An arginine, flanked by leucine and valine side chains on a long helix, stood out in this site on the target, a helix-turn-helix domain protein from Planctomycetia. A 90-residue helical minibinder was modelled against it. All structures and outcomes were predicted by computer, and none was tested experimentally.

Target sequence: MADLLLRDIDPDELRAGIVADVLAALRPVLFGLSEPRLVGGDRMAELAGVSRPTIDRAVRDGLIPSVLIGRRRLFDPQRVIDSLSSAGESRA

Starting binder: SREREDRRLIREFIRLIRRLVKADYREAFRILGKIRRVVIRLARVATMETKMLVGEILDEAAEYASGKAKDEKAVLRRIDRLLRRLEKLA

Folding the sequences together gives this model.
């Protein structure tokens, strides 16, 4: 019924990869060695130094990665910052 | 008290990990959000001993959830041993 998207991608393998990545990212958060691996949109905006609407637009435009877990859209700050940096200026 | 909150969070973490290893991936997504919230709170209140065990359990659970472990039964056995050790702190 809702299988059209699932035929091109094994949804269980995709979900497994996300679950595994999130679980692994929680260890440094636990010890205070980094920010929580995934953060909400407001925190992502703070970390990126931009407004929340800027984050929302970037998601809509496909410019930054995000994931839905339950009803919450979460961001990996390192991946978002890397995406924004590659779209912006060189650091030379 | 912080000790009572620590013990409550440990018990919740244990329950969530036990549910996670039995869950299909759709249910695992729902549980994952709860695990994240418990871990963030444990980071603030837990002893180093508790954090060490929780961290090891998170690593093993990640290996299990990946579906790519060479010996999944061995991973589950390690998780169970670590959960039992953690229970002694609750």
């Amino acid at each position: 019924m809702a299988d059209l998207l699932l035929r091109d991608i094994d949804p269980d393998e995709l979900r497994a990869g996300i679950v595994a990545d999130v679980l692994a990212a929680l260890r440094p958060v636990l010890f205070g060695l980094s920010e929580p691996r995934l953060v909400g949109g407001d925190r992502m905006a703070e970390l990126a130094g931009v407004s929340r609407p800027t984050i929302d637009r970037a998601v809509r435009d496909g410019l930054i990665p995000s994931v839905l877990i339950g009803r919450r859209r979460l961001f990996d700050p390192q991946r978002v910052i890397d995406s924004l940096s590659s779209a912006g200026e060189s650091r030379a | 008290s912080r000790e009572r909150e620590d013990r409550r969070l440990i018990r919740e973490f244990i329950r969530l990990i036990r549910r996670l290893v039995k869950a299909d991936y759709r249910e695992a997504f729902r549980i994952l959000g709860k695990i994240r919230r418990v871990v963030i709170r444990l980071a603030r209140v837990a002893t180093m001993e508790t954090k060490m065990l929780v961290g090891e359990i998170l690593d093993e659970a990640a290996e299990y959830a990946s579906g790519k472990a060479k010996d999944e039964k061995a991973v589950l056995r390690r998780i169970d041993r670590l959960l039992r050790r953690l229970e002694k702190l609750a």

Binder helices 2 and 3 initially covered the target's Val19, Leu23, Leu26 and Leu30, while binder Asp59 paired with that arginine, Arg27. Each design was made from, and compared with, the best one so far, called the parent.

Introduced together, Ile31→Val, Lys51→Ala and Ala62→Val lowered the predicted affinity. No reliable complex emerged. Binder Lys51 had touched target Leu30 and Phe31, and binder Ala62 had fitted against target Ala20, Leu23 and Ala24, so lost packing or crowding may have contributed.

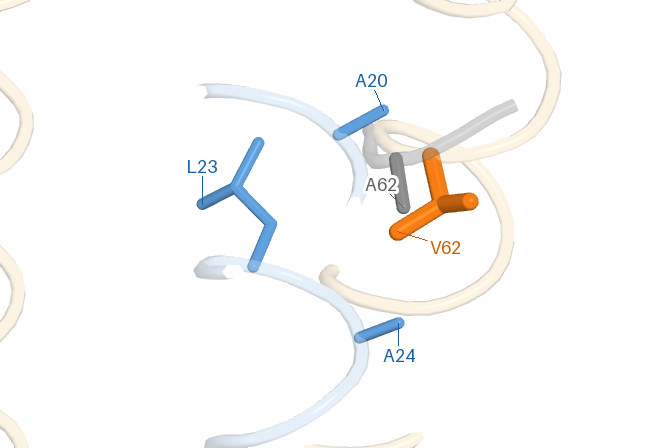
Ala62→Val is overlaid on the parent's pose near target Ala20, Leu23 and Ala24, with the old side chain gray, the new orange and target residues blue. Dashes in these pictures mark polar contacts in a single prediction; only those that persist from model to model count as bonds in the text.

Taking on Gly55→Tyr and Asp59→Trp was expected to weaken binding. The swaps put two large rings beside target Arg27 and removed its salt bridge partner. The binder's placement became uncertain, and neither swap could be singled out.

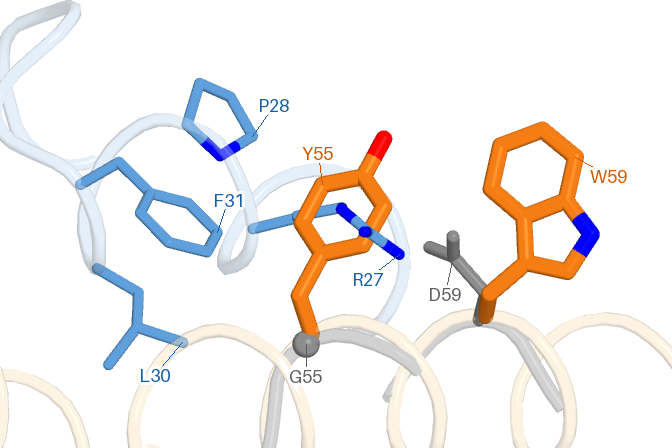
Gly55→Tyr and Asp59→Trp are overlaid on the parent's pose near target Arg27, Leu30 and Phe31.

Leu20→Tyr, Arg36→Met and Gly55→Arg were examined next, and predicted binding was diminished. The model gave no dependable arrangement. Methionine could not supply arginine's side-chain hydrogen bonding to the target Leu38 backbone, and the new arginine may have repelled target Arg27.

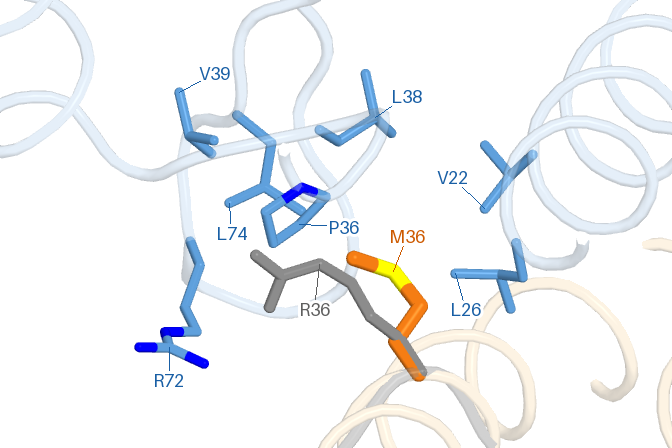
Arg36→Met is overlaid on the parent's pose near target Leu26 and Leu38.

The binder bearing Gly55→Tyr and Glu56→Val outperformed the parent in prediction and replaced it. Where glycine had offered a backbone hydrogen bond to target Arg27, tyrosine lay against the target's Arg27, Phe31 and Leu74 and hydrogen-bonded to its Gly40 backbone. The glutamate had hardly reached the target, whereas valine met target Ile69 and Arg72. Together the swaps appeared to extend the interface onto the target's strands.

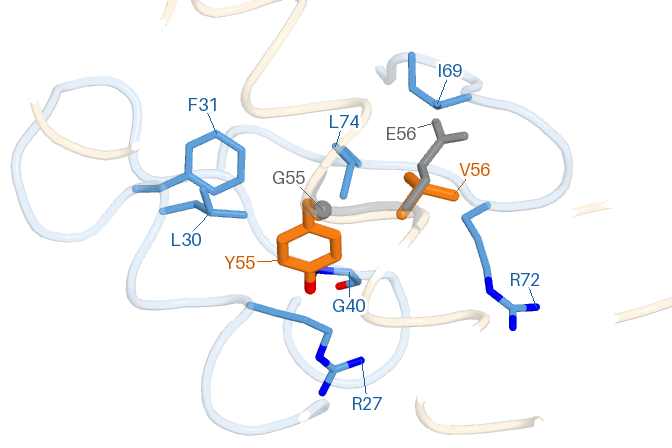
Gly55→Tyr and Glu56→Val appear near target Arg27, Phe31, Ile69 and Leu74, with the old binder overlaid on the new pose.

The Ala43→Asn design was predicted to bind far less avidly than the parent. Alanine had rested against target Leu30, where a larger, polar amide was probably hard to accommodate, although no trustworthy complex was available to confirm this.

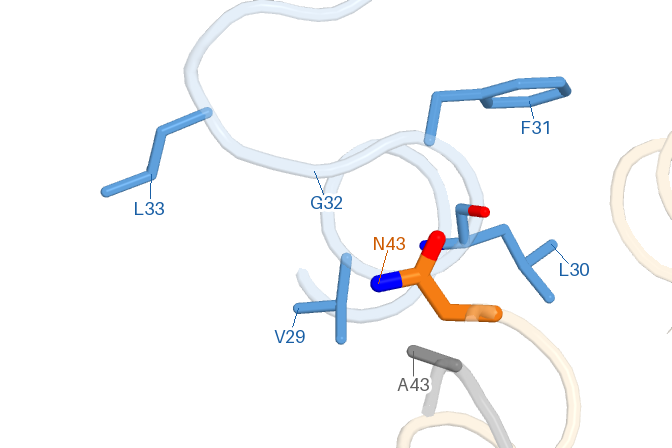
Ala43→Asn is shown with target Val29, Leu30 and Phe31.

Introduced alone, Asp59→Trp greatly improved the computed affinity and was kept. Aspartate had by now formed salt bridges with target Arg27 and Arg72; tryptophan instead packed against both and against target Gly40. An indole ring can stack on arginine, which may have outweighed the lost charge pairs. This design differed from the earlier tyrosine and tryptophan pairing only by binder Val56, suggesting that the rings' benefit depended on that neighbour.

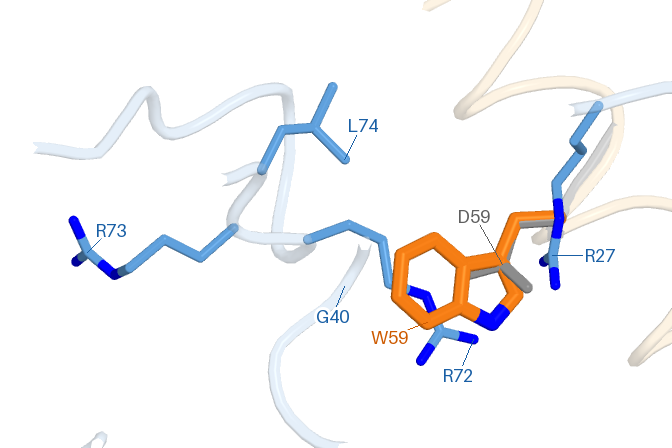
Asp59→Trp is shown with target Arg27, Gly40 and Arg72.

Adopting Leu32→Trp, Tyr55→Glu and Val56→Leu brought a large predicted loss of binding. The binder could not be placed with confidence. Glutamate put a charge where the ring had met target Leu30, Phe31, Leu38 and Leu74, while the other swaps enlarged side chains already in contact. Any could have contributed.

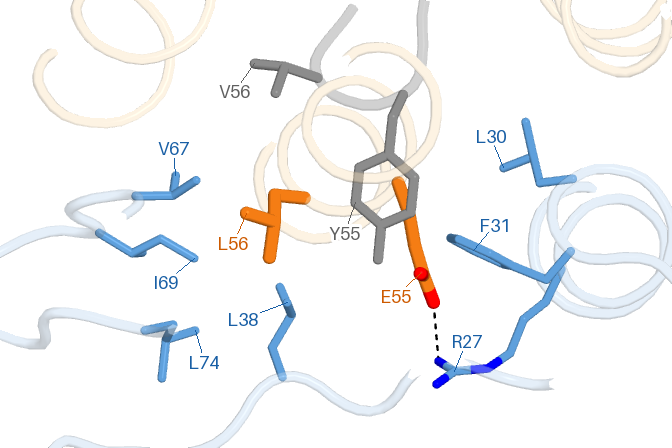
Tyr55→Glu and Val56→Leu are shown with target Phe31, Leu38, Ile69 and Leu74.

When Phe29→Tyr, Leu32→Ala and Arg78→Asn were examined, modelled binding was enhanced, and all three were carried forward. Tyrosine kept the contact with target Ile18 and added target Val19. Alanine largely gave up leucine's packing on target Val19, Val22 and Leu23, though binder Ile35 now reached the last of these. Asparagine removed a positive charge beside target Arg71, plausibly easing repulsion.

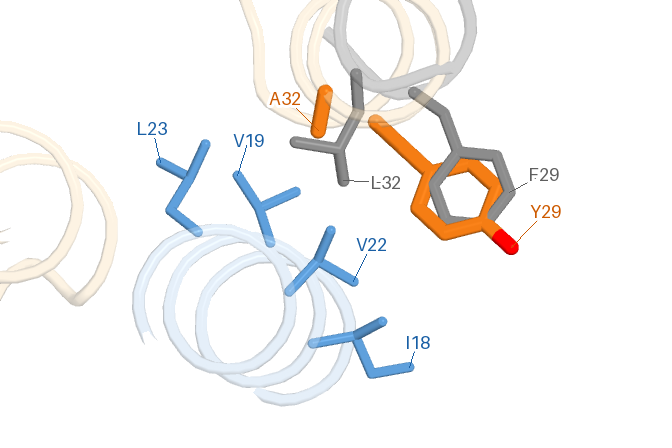
Leu32→Ala and Phe29→Tyr are shown with target Ile18, Val19, Val22 and Leu23.

The binder bearing Met52→Leu and Ala65→Gly fell far short of the parent in prediction. Methionine had spanned target Leu38, Ile69 and Leu74, but leucine met only target Phe31. Glycine lost alanine's packing against target Val19 and Ala20 and may also have loosened binder helix 3.

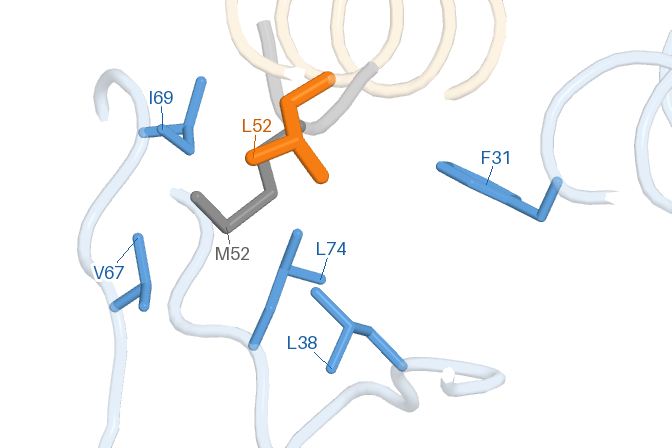
Met52→Leu is shown with target Phe31, Leu38, Ile69 and Leu74.

The design with Tyr29→Phe, Tyr55→Gly and Trp59→Asp was expected to bind much less avidly. Phenylalanine retained the same partners, and aspartate restored a salt bridge to target Arg27, but glycine surrendered tyrosine's broad packing and its hydrogen bond, by then to the target Leu38 backbone. Losing the helix 3 rings seemed the likeliest cause.

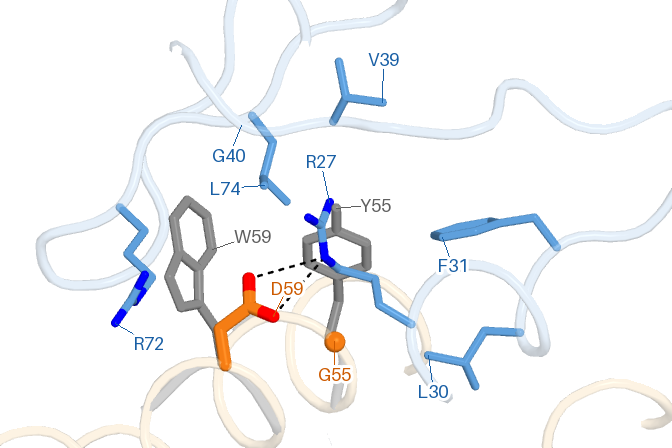
Tyr55→Gly and Trp59→Asp are shown with target Arg27, Phe31, Arg72 and Leu74.

Introduced together, Tyr25→Lys, Tyr55→Gly and Trp59→Asp severely compromised the predicted affinity. Lysine stayed against target Asp12 while trading target Arg15 for Ala16. Glycine again only grazed the target, and the recovered salt bridge to target Arg27 apparently could not compensate.

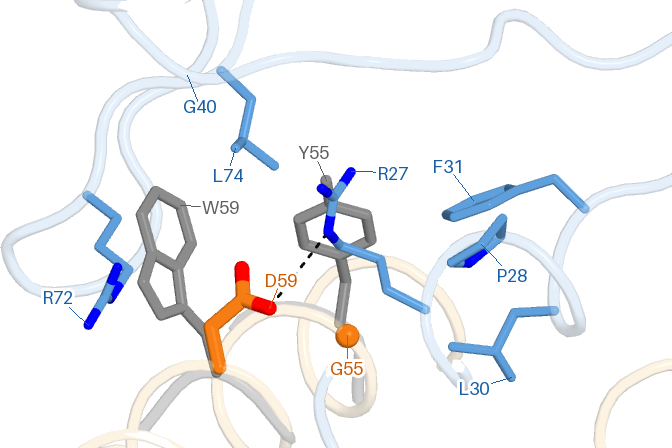
Tyr55→Gly and Trp59→Asp are shown with target Arg27, Leu30, Gly40 and Arg72.

Taking on Tyr55→Met and Glu63→Lys resulted in a steep loss of computed binding. No well-defined complex was found. Methionine lacked tyrosine's ring and hydroxyl, and lysine reversed a charge that had paired with target Arg71 and Arg72; the effects could not be separated.

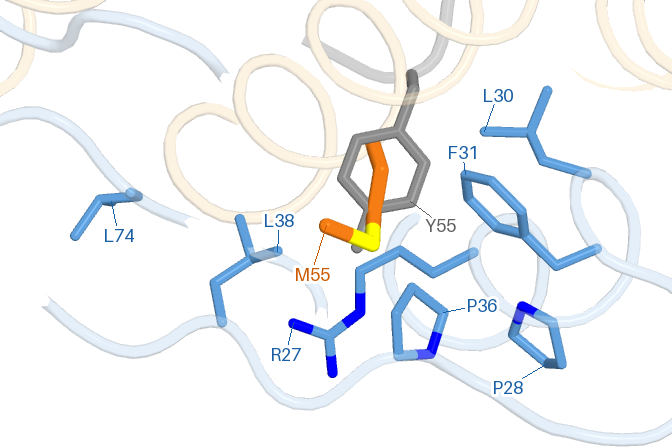
Tyr55→Met is shown with target Arg27, Phe31, Leu38 and Leu74.

Ala61→Pro was examined next, and predicted binding was sharply diminished. Alanine had only brushed target Leu23, so lost contacts did not explain the result. Proline probably disrupted binder helix 3, though the resulting model was unreliable.

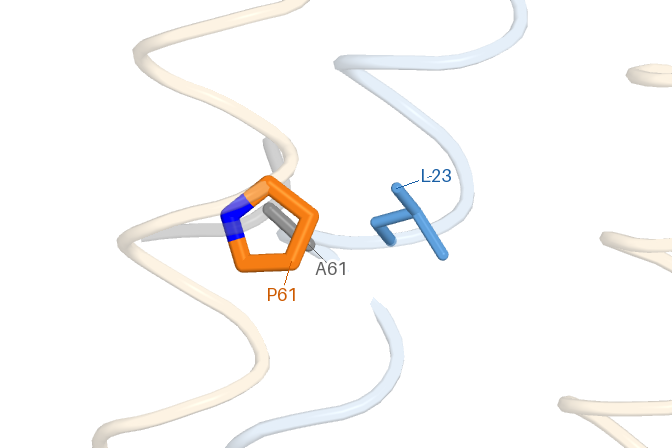
Ala61→Pro is overlaid on the parent's pose near target Leu23.

The binder bearing Lys51→Arg was predicted to underperform the parent by a wide margin. Lysine had hydrogen-bonded to the target Leu30 backbone and formed a salt bridge with target Glu35. Arginine touched target Leu30 and Phe31 but made neither bond, and binder Tyr55 also lost its hydrogen bond. Side-chain shape seemed to matter beyond charge.

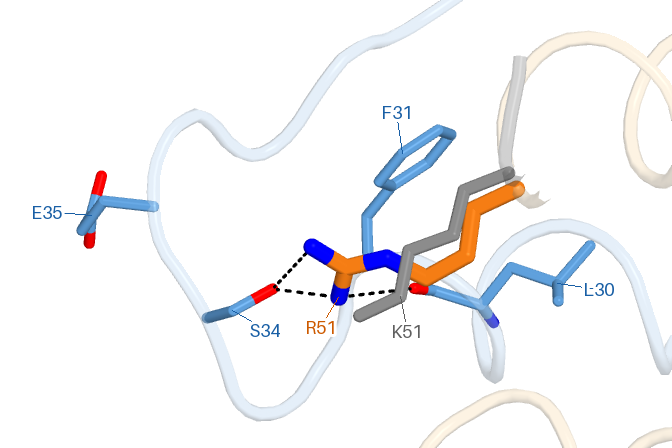
Lys51→Arg is shown with target Leu30, Phe31 and Glu35.

The design with Ile40→Met and Leu58→Tyr was expected to bind far more weakly. Leucine had rested on target Leu26 and Arg27; tyrosine reached along the target helix to Val19, Val22 and Leu23, and methionine gained target Val29. Contacts at binder Tyr25 and Tyr29 shifted too, hinting that added bulk displaced the binder, but the contacts gave no clear explanation.

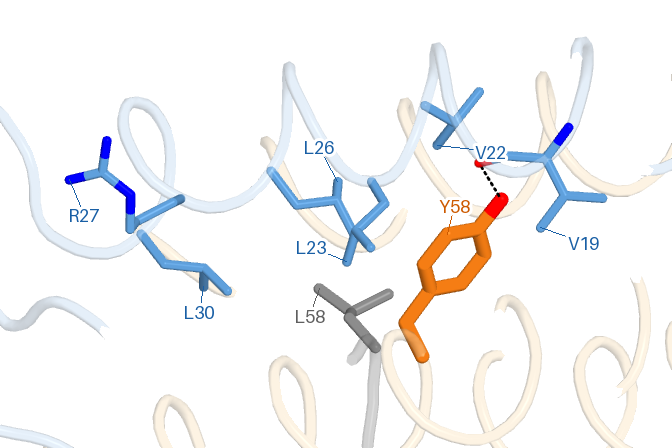
Leu58→Tyr is shown with target Val19, Val22, Leu23 and Leu26.

Introduced alone, Glu60→Lys greatly reduced the modelled affinity. Glutamate had formed salt bridges with target Arg71 and Arg72. The swap left no convincing complex, presumably because attraction had turned to repulsion.

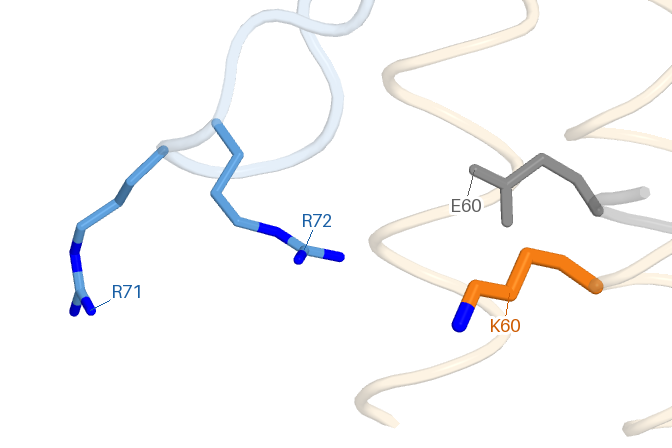
Glu60→Lys is shown with target Arg71 and Arg72.

Adopting Ala43→Val and Val56→Thr was predicted to cause a large loss of binding. The binder's position was again unresolved. Valine may have crowded target Leu30, while threonine brought a hydroxyl to a position that had touched the target's hydrophobic Ile69 and Leu74.

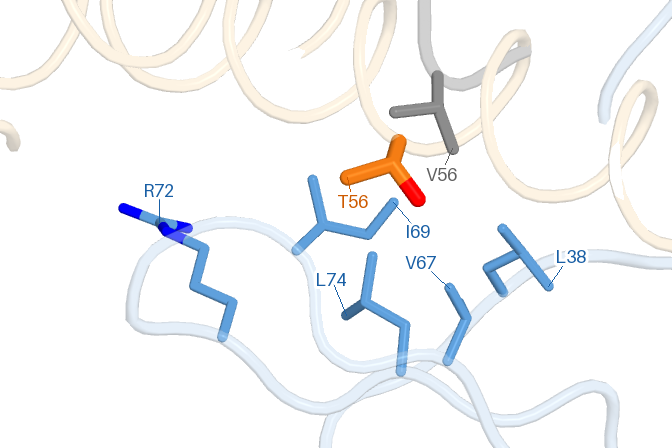
Val56→Thr is shown with target Ile69, Arg72 and Leu74.

The best design overall carried Phe29→Tyr, Leu32→Ala, Gly55→Tyr, Glu56→Val, Asp59→Trp and Arg78→Asn. Its interface was confidently modelled, and its predicted binding far exceeded that of the starting binder.

Final binder: SREREDRRLIREFIRLIRRLVKADYREAYRIAGKIRRVVIRLARVATMETKMLVYVILWEAAEYASGKAKDEKAVLRNIDRLLRRLEKLA

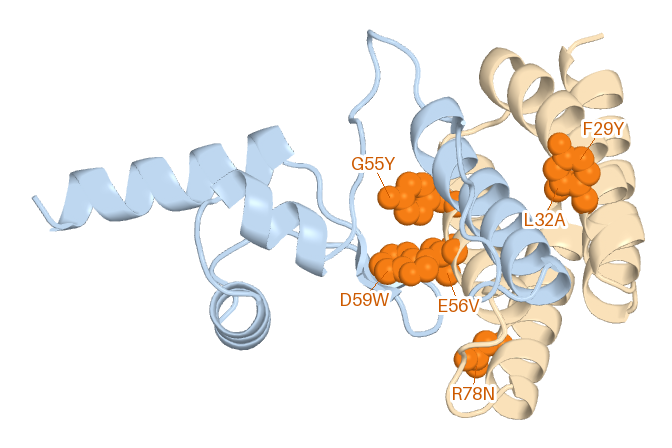
The final complex is shown with the target pale blue, the binder pale orange and side chains that differ from the start as orange spheres.

The predictions favored a binder that covered the target's hydrophobic helix and also reached its strands. Binder helix 3 carried most of this interface: Tyr55 packed and hydrogen-bonded near target Phe31 and Leu38, nonpolar Val56 met target Ile69 and Leu74, and Trp59 lay against target Arg27 and Arg72. The binder also fared best with lysine at 51 opposite target Glu35 and an acid at 60, and probably 63, opposite target Arg71 and Arg72. Combined swaps gave less direct support for binder Tyr29, Ala32, Met52, Leu58, Ala65 and Asn78. The predictions disfavored positive charge facing that arginine pair, proline within helix 3, removal of that helix's rings at 55 and 59, and larger or polar replacements for binder Ala43.